The target is an HTH arsR-type domain-containing protein.

Target sequence: MKVKQTAKIFKALSNENRLELFLQIAQAEQASFEEPTCDGCFVQHIAAKLNLGAPTISHHLKELVNAELIHTEKAGKNVVARVNRETLQLVIALLKL

Starting minibinder: SNEMKQIRIIQLLFKAYGLQLLLGITARRAGDKEGLKELEELEKEADKVVEEEDEVSKDELIKRLEKVVAKNEEALARAKAVAAAQ

Structure prediction before any mutation:
């Protein structure tokens, strides 16, 4: 893995609110495996849960997408966020050093 | 070996950004505006070292990252002292 990609990943997770946002996205995705809908993955639901404003959430999502830690997509008026499992595997491999 | 140096670089990156996370948590919870300003400067310094990583040898990169880590450690110590005084 390249130094710049590694730094992007670690930097993206080095803010308390952004780290919590990432963990909530992962948690919502895990819960949806038992139900076919992923309404808990809607960004607005997570934003309300974390009591963070829309501009702050948008900035954090951009940083997480730039690090390739998540994917986002539109579902009507909602935005859905999901963990990028390939990037997560790279993080796990890095930490097993 | 180059493999060992690469591992060291990755470890230093993890430590540098982990210390910045802790600094941010500590300073925000204490209302420490000077600590948050210092964090912004340290973030820029780390970004510059990373941006320039392919312009220097692995040995020089390790030295620069060790300096970033040391500065982050000093800033965290100051932030903890401010928080304890609250």

All structures and binding effects described here are computed rather than measured.

## Trial 1: S1N

S1N, in the binder's N-terminal loop, leaves predicted affinity essentially unchanged. Neither serine nor asparagine makes a lasting contact with the target, and the starting design remains the incumbent.

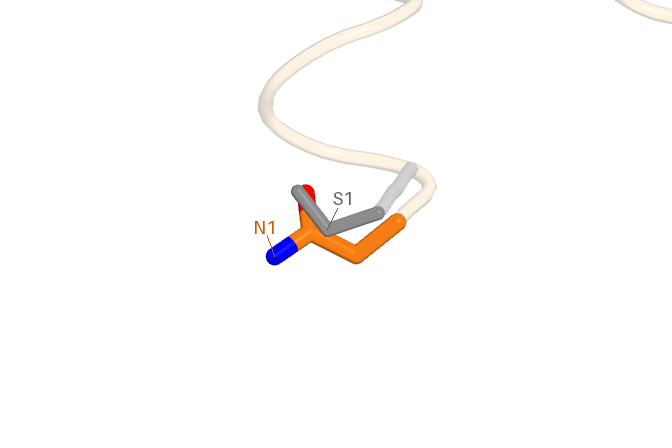
S1N, with the old side chain gray and the new one orange; target residues, blue in close-ups, are too distant to appear here. Here and below, any dashes link polar atoms that lie close in one sampled model; the text counts only contacts that most of the models share.

## Trial 2: Q11R

Q11R, in helix 1, is predicted to stabilize the complex. Glutamine has no steady partner, whereas arginine hydrogen-bonds to the backbone of target Leu97, probably because its longer side chain brings a donor within reach. This design becomes the incumbent.

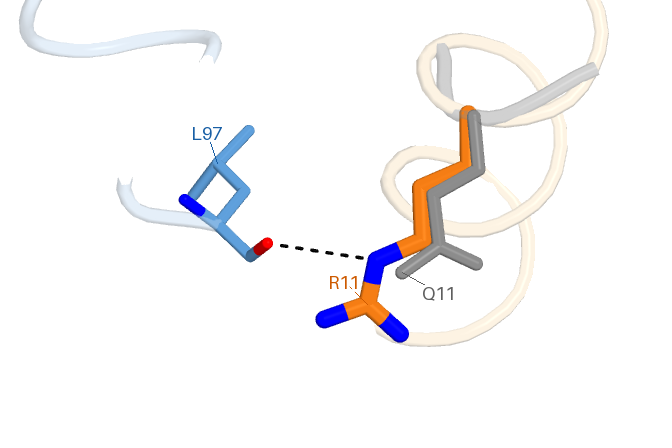
Q11R beside target Leu97.

## Trial 3: A46I

A46I, in helix 2, ranks level with the incumbent and is not kept. Neither residue engages the target. New contacts elsewhere, from binder Ile10 to target Met1 and binder Tyr17 to target Ser14, bring no evident benefit.

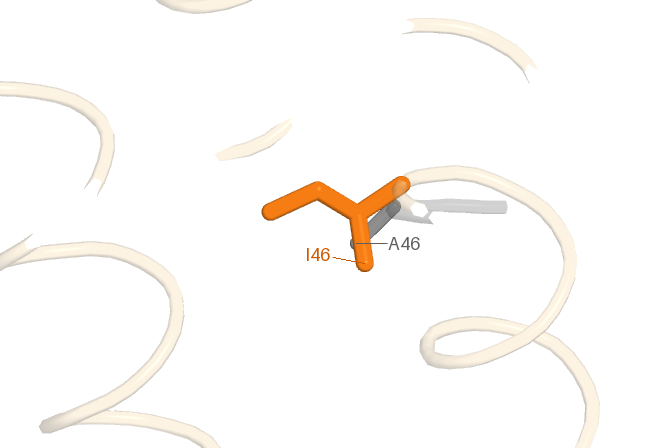
A46I, with no target residue near enough to show.

## Trial 4: E53S

The calculation is indifferent to E53S in helix 2, so glutamate stays. It lies against target Val3 and Lys4, while serine reaches only Val3. Negative charge therefore seems dispensable at this position.

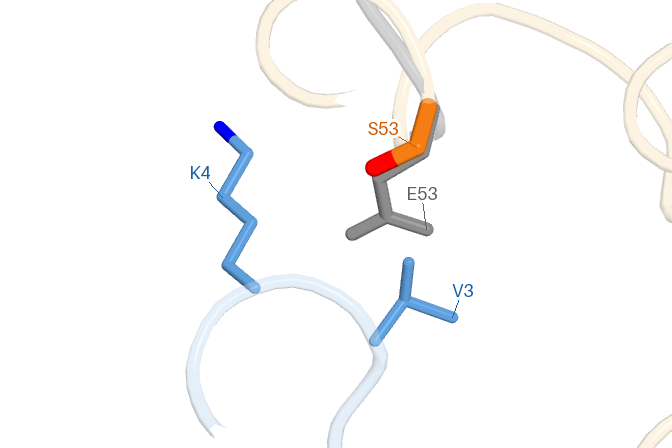
E53S with target Val3 and Lys4.

## Trial 5: Y17H+E53D

Y17H+E53D, spanning helices 1 and 2, ranks far worse. In the incumbent, Tyr17 rests against target Ala7, Phe10 and Lys11 and makes a backbone hydrogen bond with Ser14. The variant cannot be placed reliably on the target. Histidine may cover this patch poorly, but its effect is inseparable from that of shortening binder Glu53.

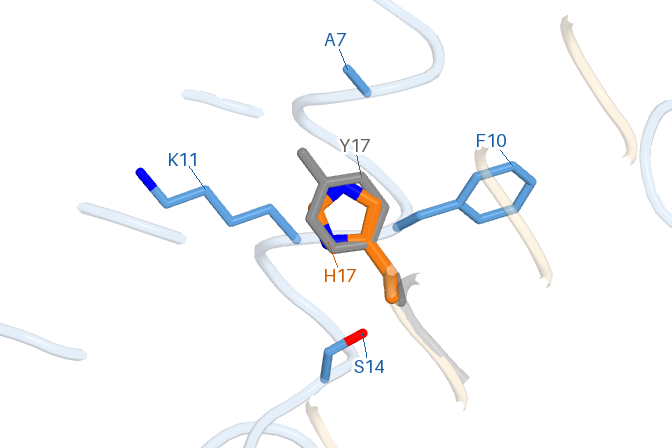
Y17H with target Ala7, Phe10, Lys11 and Ser14.

## Trial 6: L13F

Predicted affinity falls with L13F in helix 1. Leucine meets target Thr6, Ala7 and Phe10, whereas phenylalanine meets Val3 and Ala7. Neighbouring contacts also rearrange, with binder Val50 losing target Lys4, which suggests that the bulkier ring fits awkwardly.

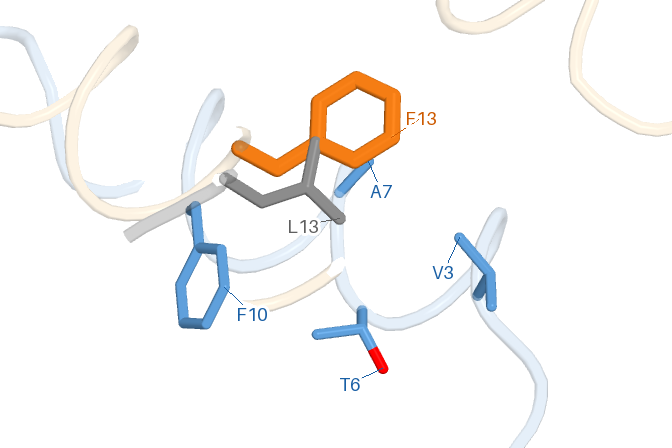
L13F among target Val3, Thr6, Ala7 and Phe10.

## Trial 7: Y17V+I25K

Y17V+I25K, both in helix 1, is strongly disfavored by the calculation, and no dependable binding arrangement emerges. Valine is probably too small to replace the tyrosine ring, while lysine supplants an isoleucine that leans on target Glu16. Either replacement could contribute.

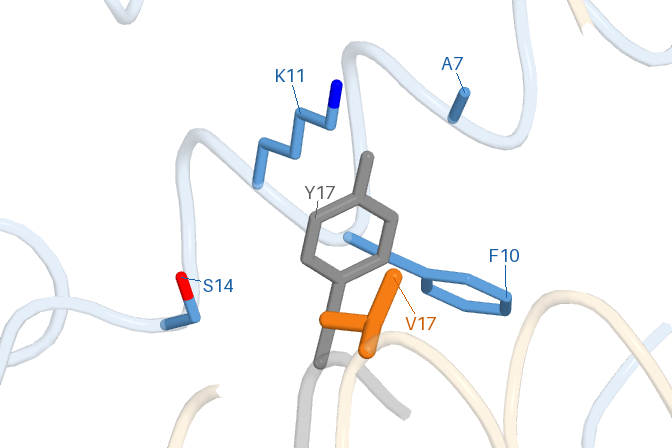
Y17V with target Ala7, Phe10, Lys11 and Ser14.

## Trial 8: Y17R

With Y17R alone, predicted affinity falls steeply. The binder's placement becomes uncertain, but arginine would bring positive charge near target Lys11 and remove an aromatic face from Ala7 and Phe10. A need for tyrosine's broad ring would also fit the histidine and valine variants.

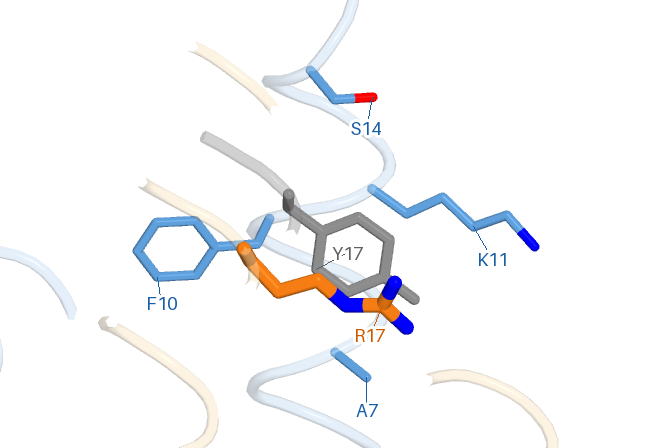
Y17R with target Ala7, Phe10, Lys11 and Ser14.

## Trial 9: E53R

E53R, in helix 2, is predicted to destabilize the complex severely, leaving no trustworthy structure to inspect. Since serine is tolerated, losing the acid is an unlikely cause. More plausibly, a large cation is unwelcome beside target Val3 and the positively charged Lys4.

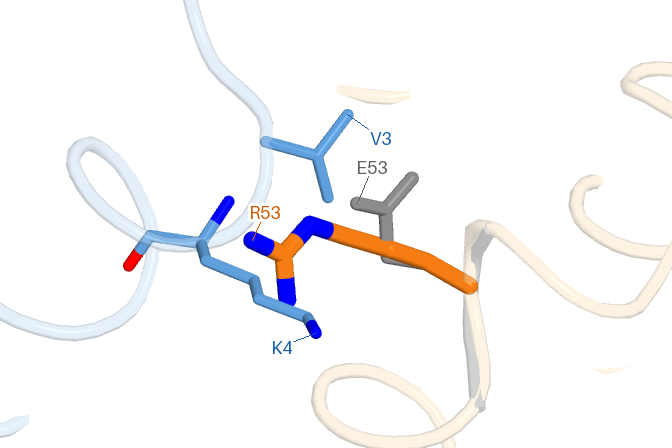
E53R superimposed on the incumbent's pose, with target Val3 and Lys4.

## Trial 10: R28E

R28E, a charge reversal in helix 1, ranks worse. Arginine grazes target Asn15, whereas glutamate finds no steady partner, and binder Ile10 loses target Thr6. Repulsion from nearby target Glu16 is possible, though the contacts do not establish it.

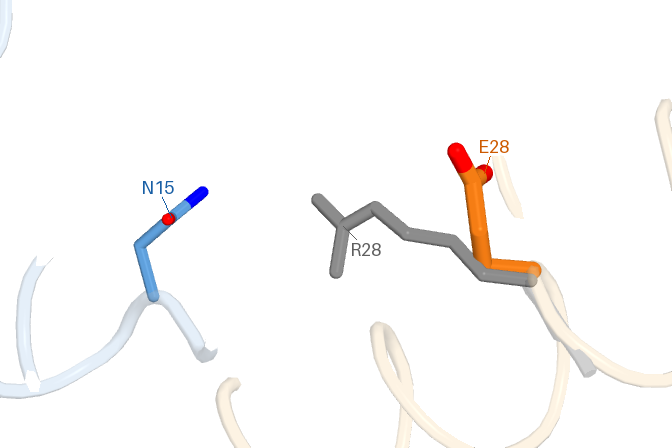
R28E near target Asn15.

## Trial 11: F14V

F14V, in helix 1, makes little difference to predicted affinity and is not adopted. Valine keeps phenylalanine's contact with target Phe10 but loses Leu95, while binder Leu13 trades target Phe10 for Val3. A smaller hydrophobic side chain apparently suffices.

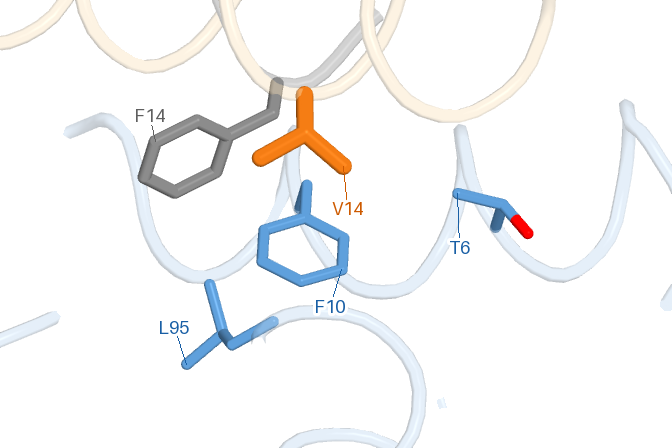
F14V with target Thr6, Phe10 and Leu95.

## Trial 12: L13K

The calculation heavily disfavors L13K in helix 1. Leucine occupies a largely nonpolar patch formed by target Thr6, Ala7 and Phe10, and the lysine variant has no well-defined bound position. The cost of burying a charge is a likely explanation.

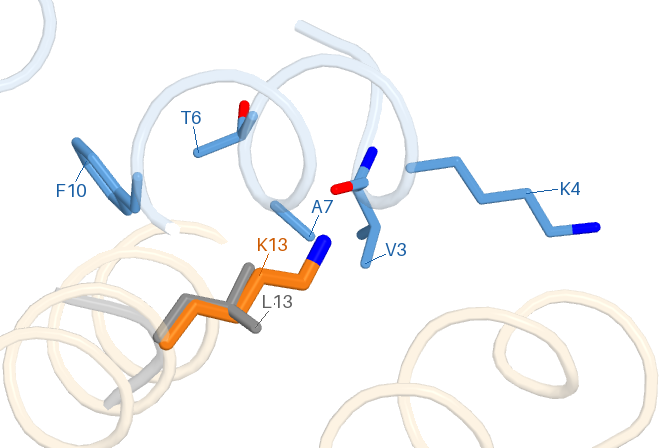
L13K overlaid on the incumbent's pose, with target Val3, Lys4, Thr6, Ala7 and Phe10.

## Trial 13: I25Q+R28A

I25Q+R28A, in helix 1, is predicted to destabilize the complex. Glutamine preserves isoleucine's contact with target Glu16 and adds a hydrogen bond to it, while alanine loses arginine's glancing contact with target Asn15. Removing positive charge may matter, as with R28E, but neither replacement is tested alone.

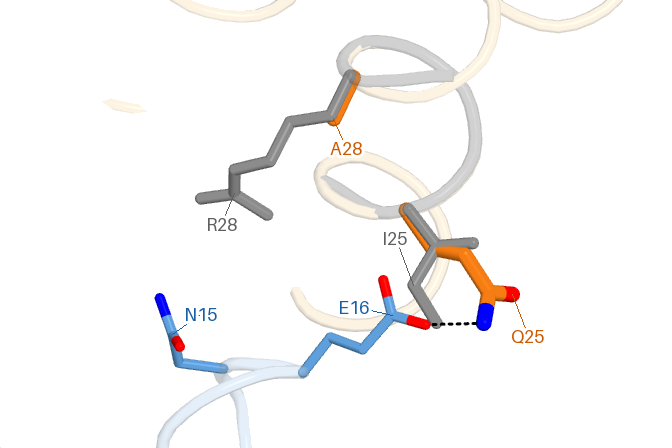
I25Q+R28A with target Asn15 and Glu16.

## Trial 14: I7V+R28K

Predicted affinity holds steady with I7V+R28K in helix 1, and the incumbent stands. Valine, like isoleucine, meets target Leu97, while lysine brushes target Asn17 instead of Asn15. Conserving hydrophobicity at one site and charge at the other may explain the tolerance.

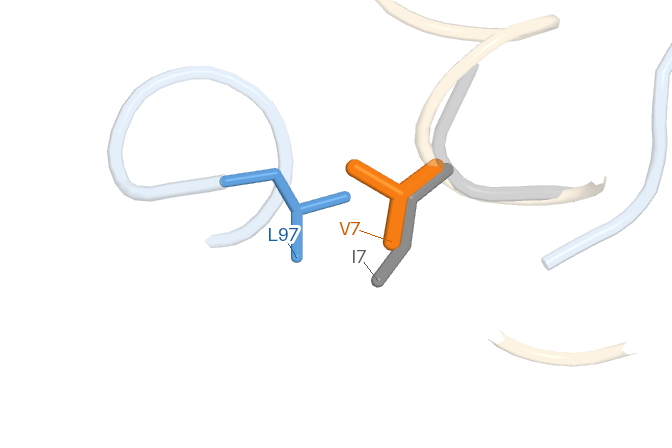
I7V beside target Leu97.

## Trial 15: E51D+L61F

E51D+L61F, in helices 2 and 3, ranks about the same and is set aside. Aspartate retains the backbone hydrogen bond with target Lys4. Phenylalanine meets target Val3 more fully than leucine does, but binder Glu53 no longer lies against Lys4, so gains and losses may cancel.

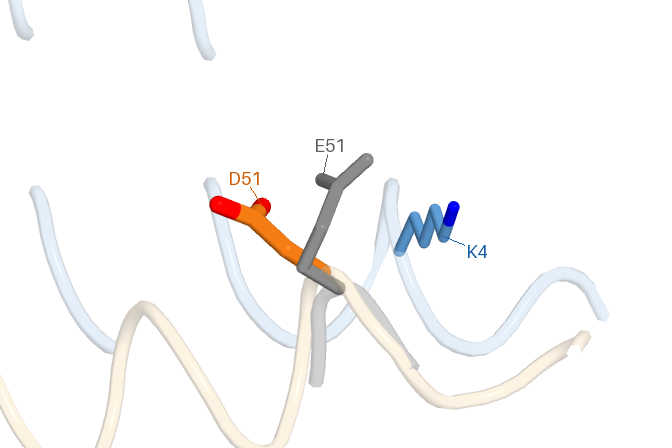
E51D beside target Lys4.

## Trial 16: R11H+D47E

R11H+D47E, in helices 1 and 2, is disfavored by the calculation. Histidine loses arginine's hydrogen bond to the target Leu97 backbone, and glutamate only skims target Lys11, with which aspartate forms a salt bridge. The bridge from binder Arg29 to target Glu16 also disappears. Side-chain length seems important to these polar contacts, although each replacement's share is unresolved.

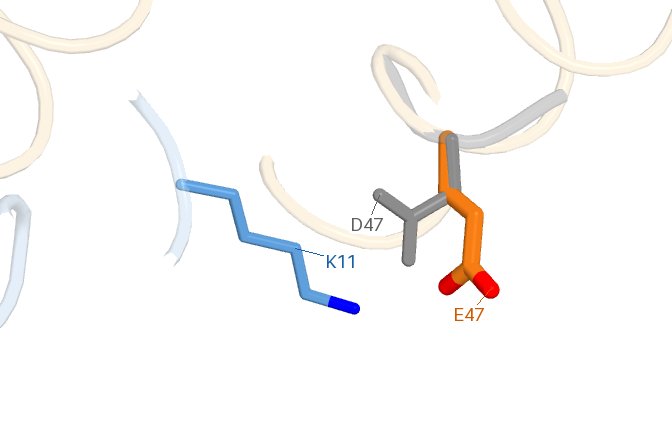
D47E beside target Lys11.

## Trial 17: F14Q+E53K

Predicted affinity falls sharply with F14Q+E53K, in helices 1 and 2. Glutamine keeps target Phe10 but loses Leu95. Lysine still lies against target Val3 and Lys4, yet Lys4 loses its hydrogen bond with binder Glu51 and its salt bridge with binder Asp54. Charge repulsion would agree with E53R, though a polar amide against Phe10 may also be costly.

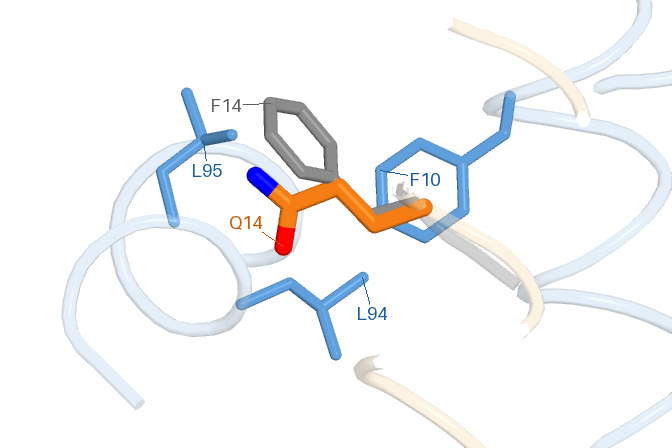
F14Q with target Phe10, Leu94 and Leu95.

## Trial 18: Q6P+E53Q

Q6P+E53Q, in helices 1 and 2, ranks much worse, and its docking is unreliable. Proline removes the side chain that hydrogen-bonds to the backbone of target Met1 and may distort the helix. The tolerance of E53S points toward proline as the cause, without excluding the new glutamine.

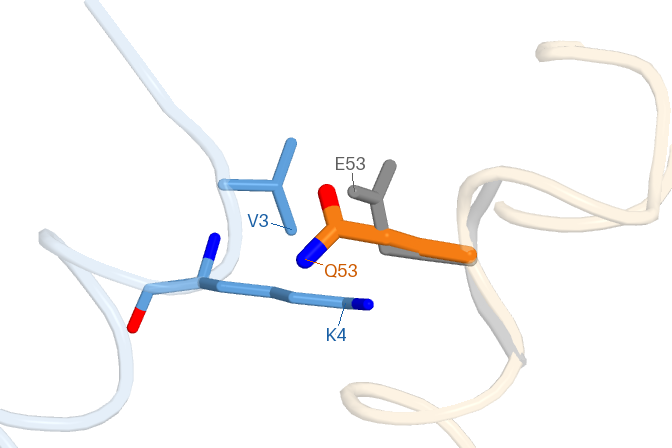
E53Q mapped onto the incumbent's pose, with target Val3 and Lys4.

## Trial 19: F14I+Q20H

With F14I+Q20H, both in helix 1, predicted affinity rises, giving a new incumbent. Isoleucine keeps target Phe10 and exchanges Leu95 for Leu94, while histidine, like glutamine, only grazes target Ser14. Binder Arg11, Leu13 and Tyr17 gain packing against target Leu97, Val3 and Ser14, respectively, as binder Ile9, Ile10 and Leu13 lose target Val3, Leu94 and Phe10. The helix may sit more favorably, but neither replacement can be credited alone.

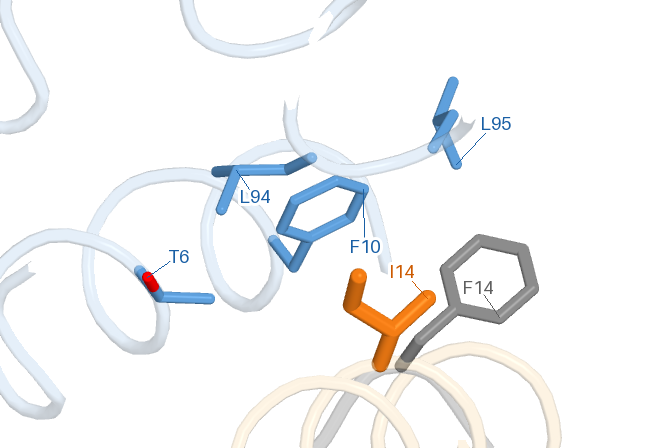
F14I with target Thr6, Phe10, Leu94 and Leu95.

## The resulting design and the target's preferences

The best design overall carries Q11R+F14I+Q20H and ranks far better than the start, with a confidently predicted interface.

Final sequence: SNEMKQIRIIRLLIKAYGLHLLLGITARRAGDKEGLKELEELEKEADKVVEEEDEVSKDELIKRLEKVVAKNEEALARAKAVAAAQ

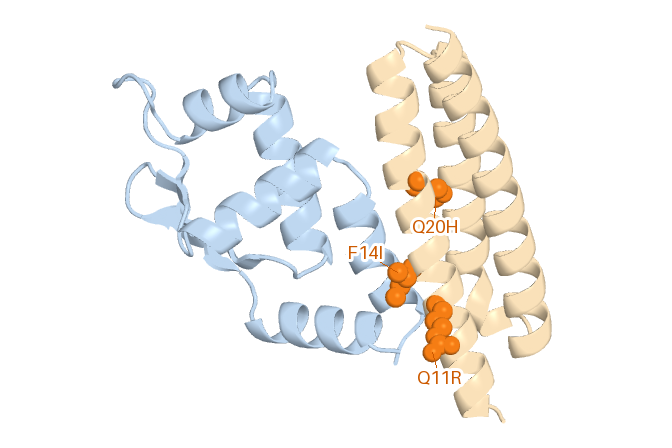
The final complex, with the target pale blue, the binder pale orange and side chains that differ from the start as orange spheres.

The predictions favor a hydrophobic face on binder helix 1. Ile7, Ile10, Leu13 and Ile14 together cover the target's N-terminal helix and its C-terminal Leu94 and Leu97. Binder Tyr17 spans target Ala7, Phe10, Lys11 and Ser14, and binder Leu21 and Ile25 extend the face to target Glu16. Among the residues tried, leucine is preferred at position 13 and tyrosine at 17, whereas 14 accepts nonpolar side chains of several sizes.

Around this core, the calculation favors a long hydrogen-bond donor, arginine, at binder position 11, and apparently a positive charge at 28. The best design also retains Gln6 against the backbone of target Met1, Arg29 paired with target Glu16, and Val50 against target Lys4 and Ala7. Its helix 2 acids complement the target's lysines, Asp47 pairing with Lys11, and Glu53 and Asp54 with Lys4. The predictions argue against positive charge at binder positions 13, 17 or 53, a bulky ring at 13, an acid at 28 and, less certainly, proline at 6.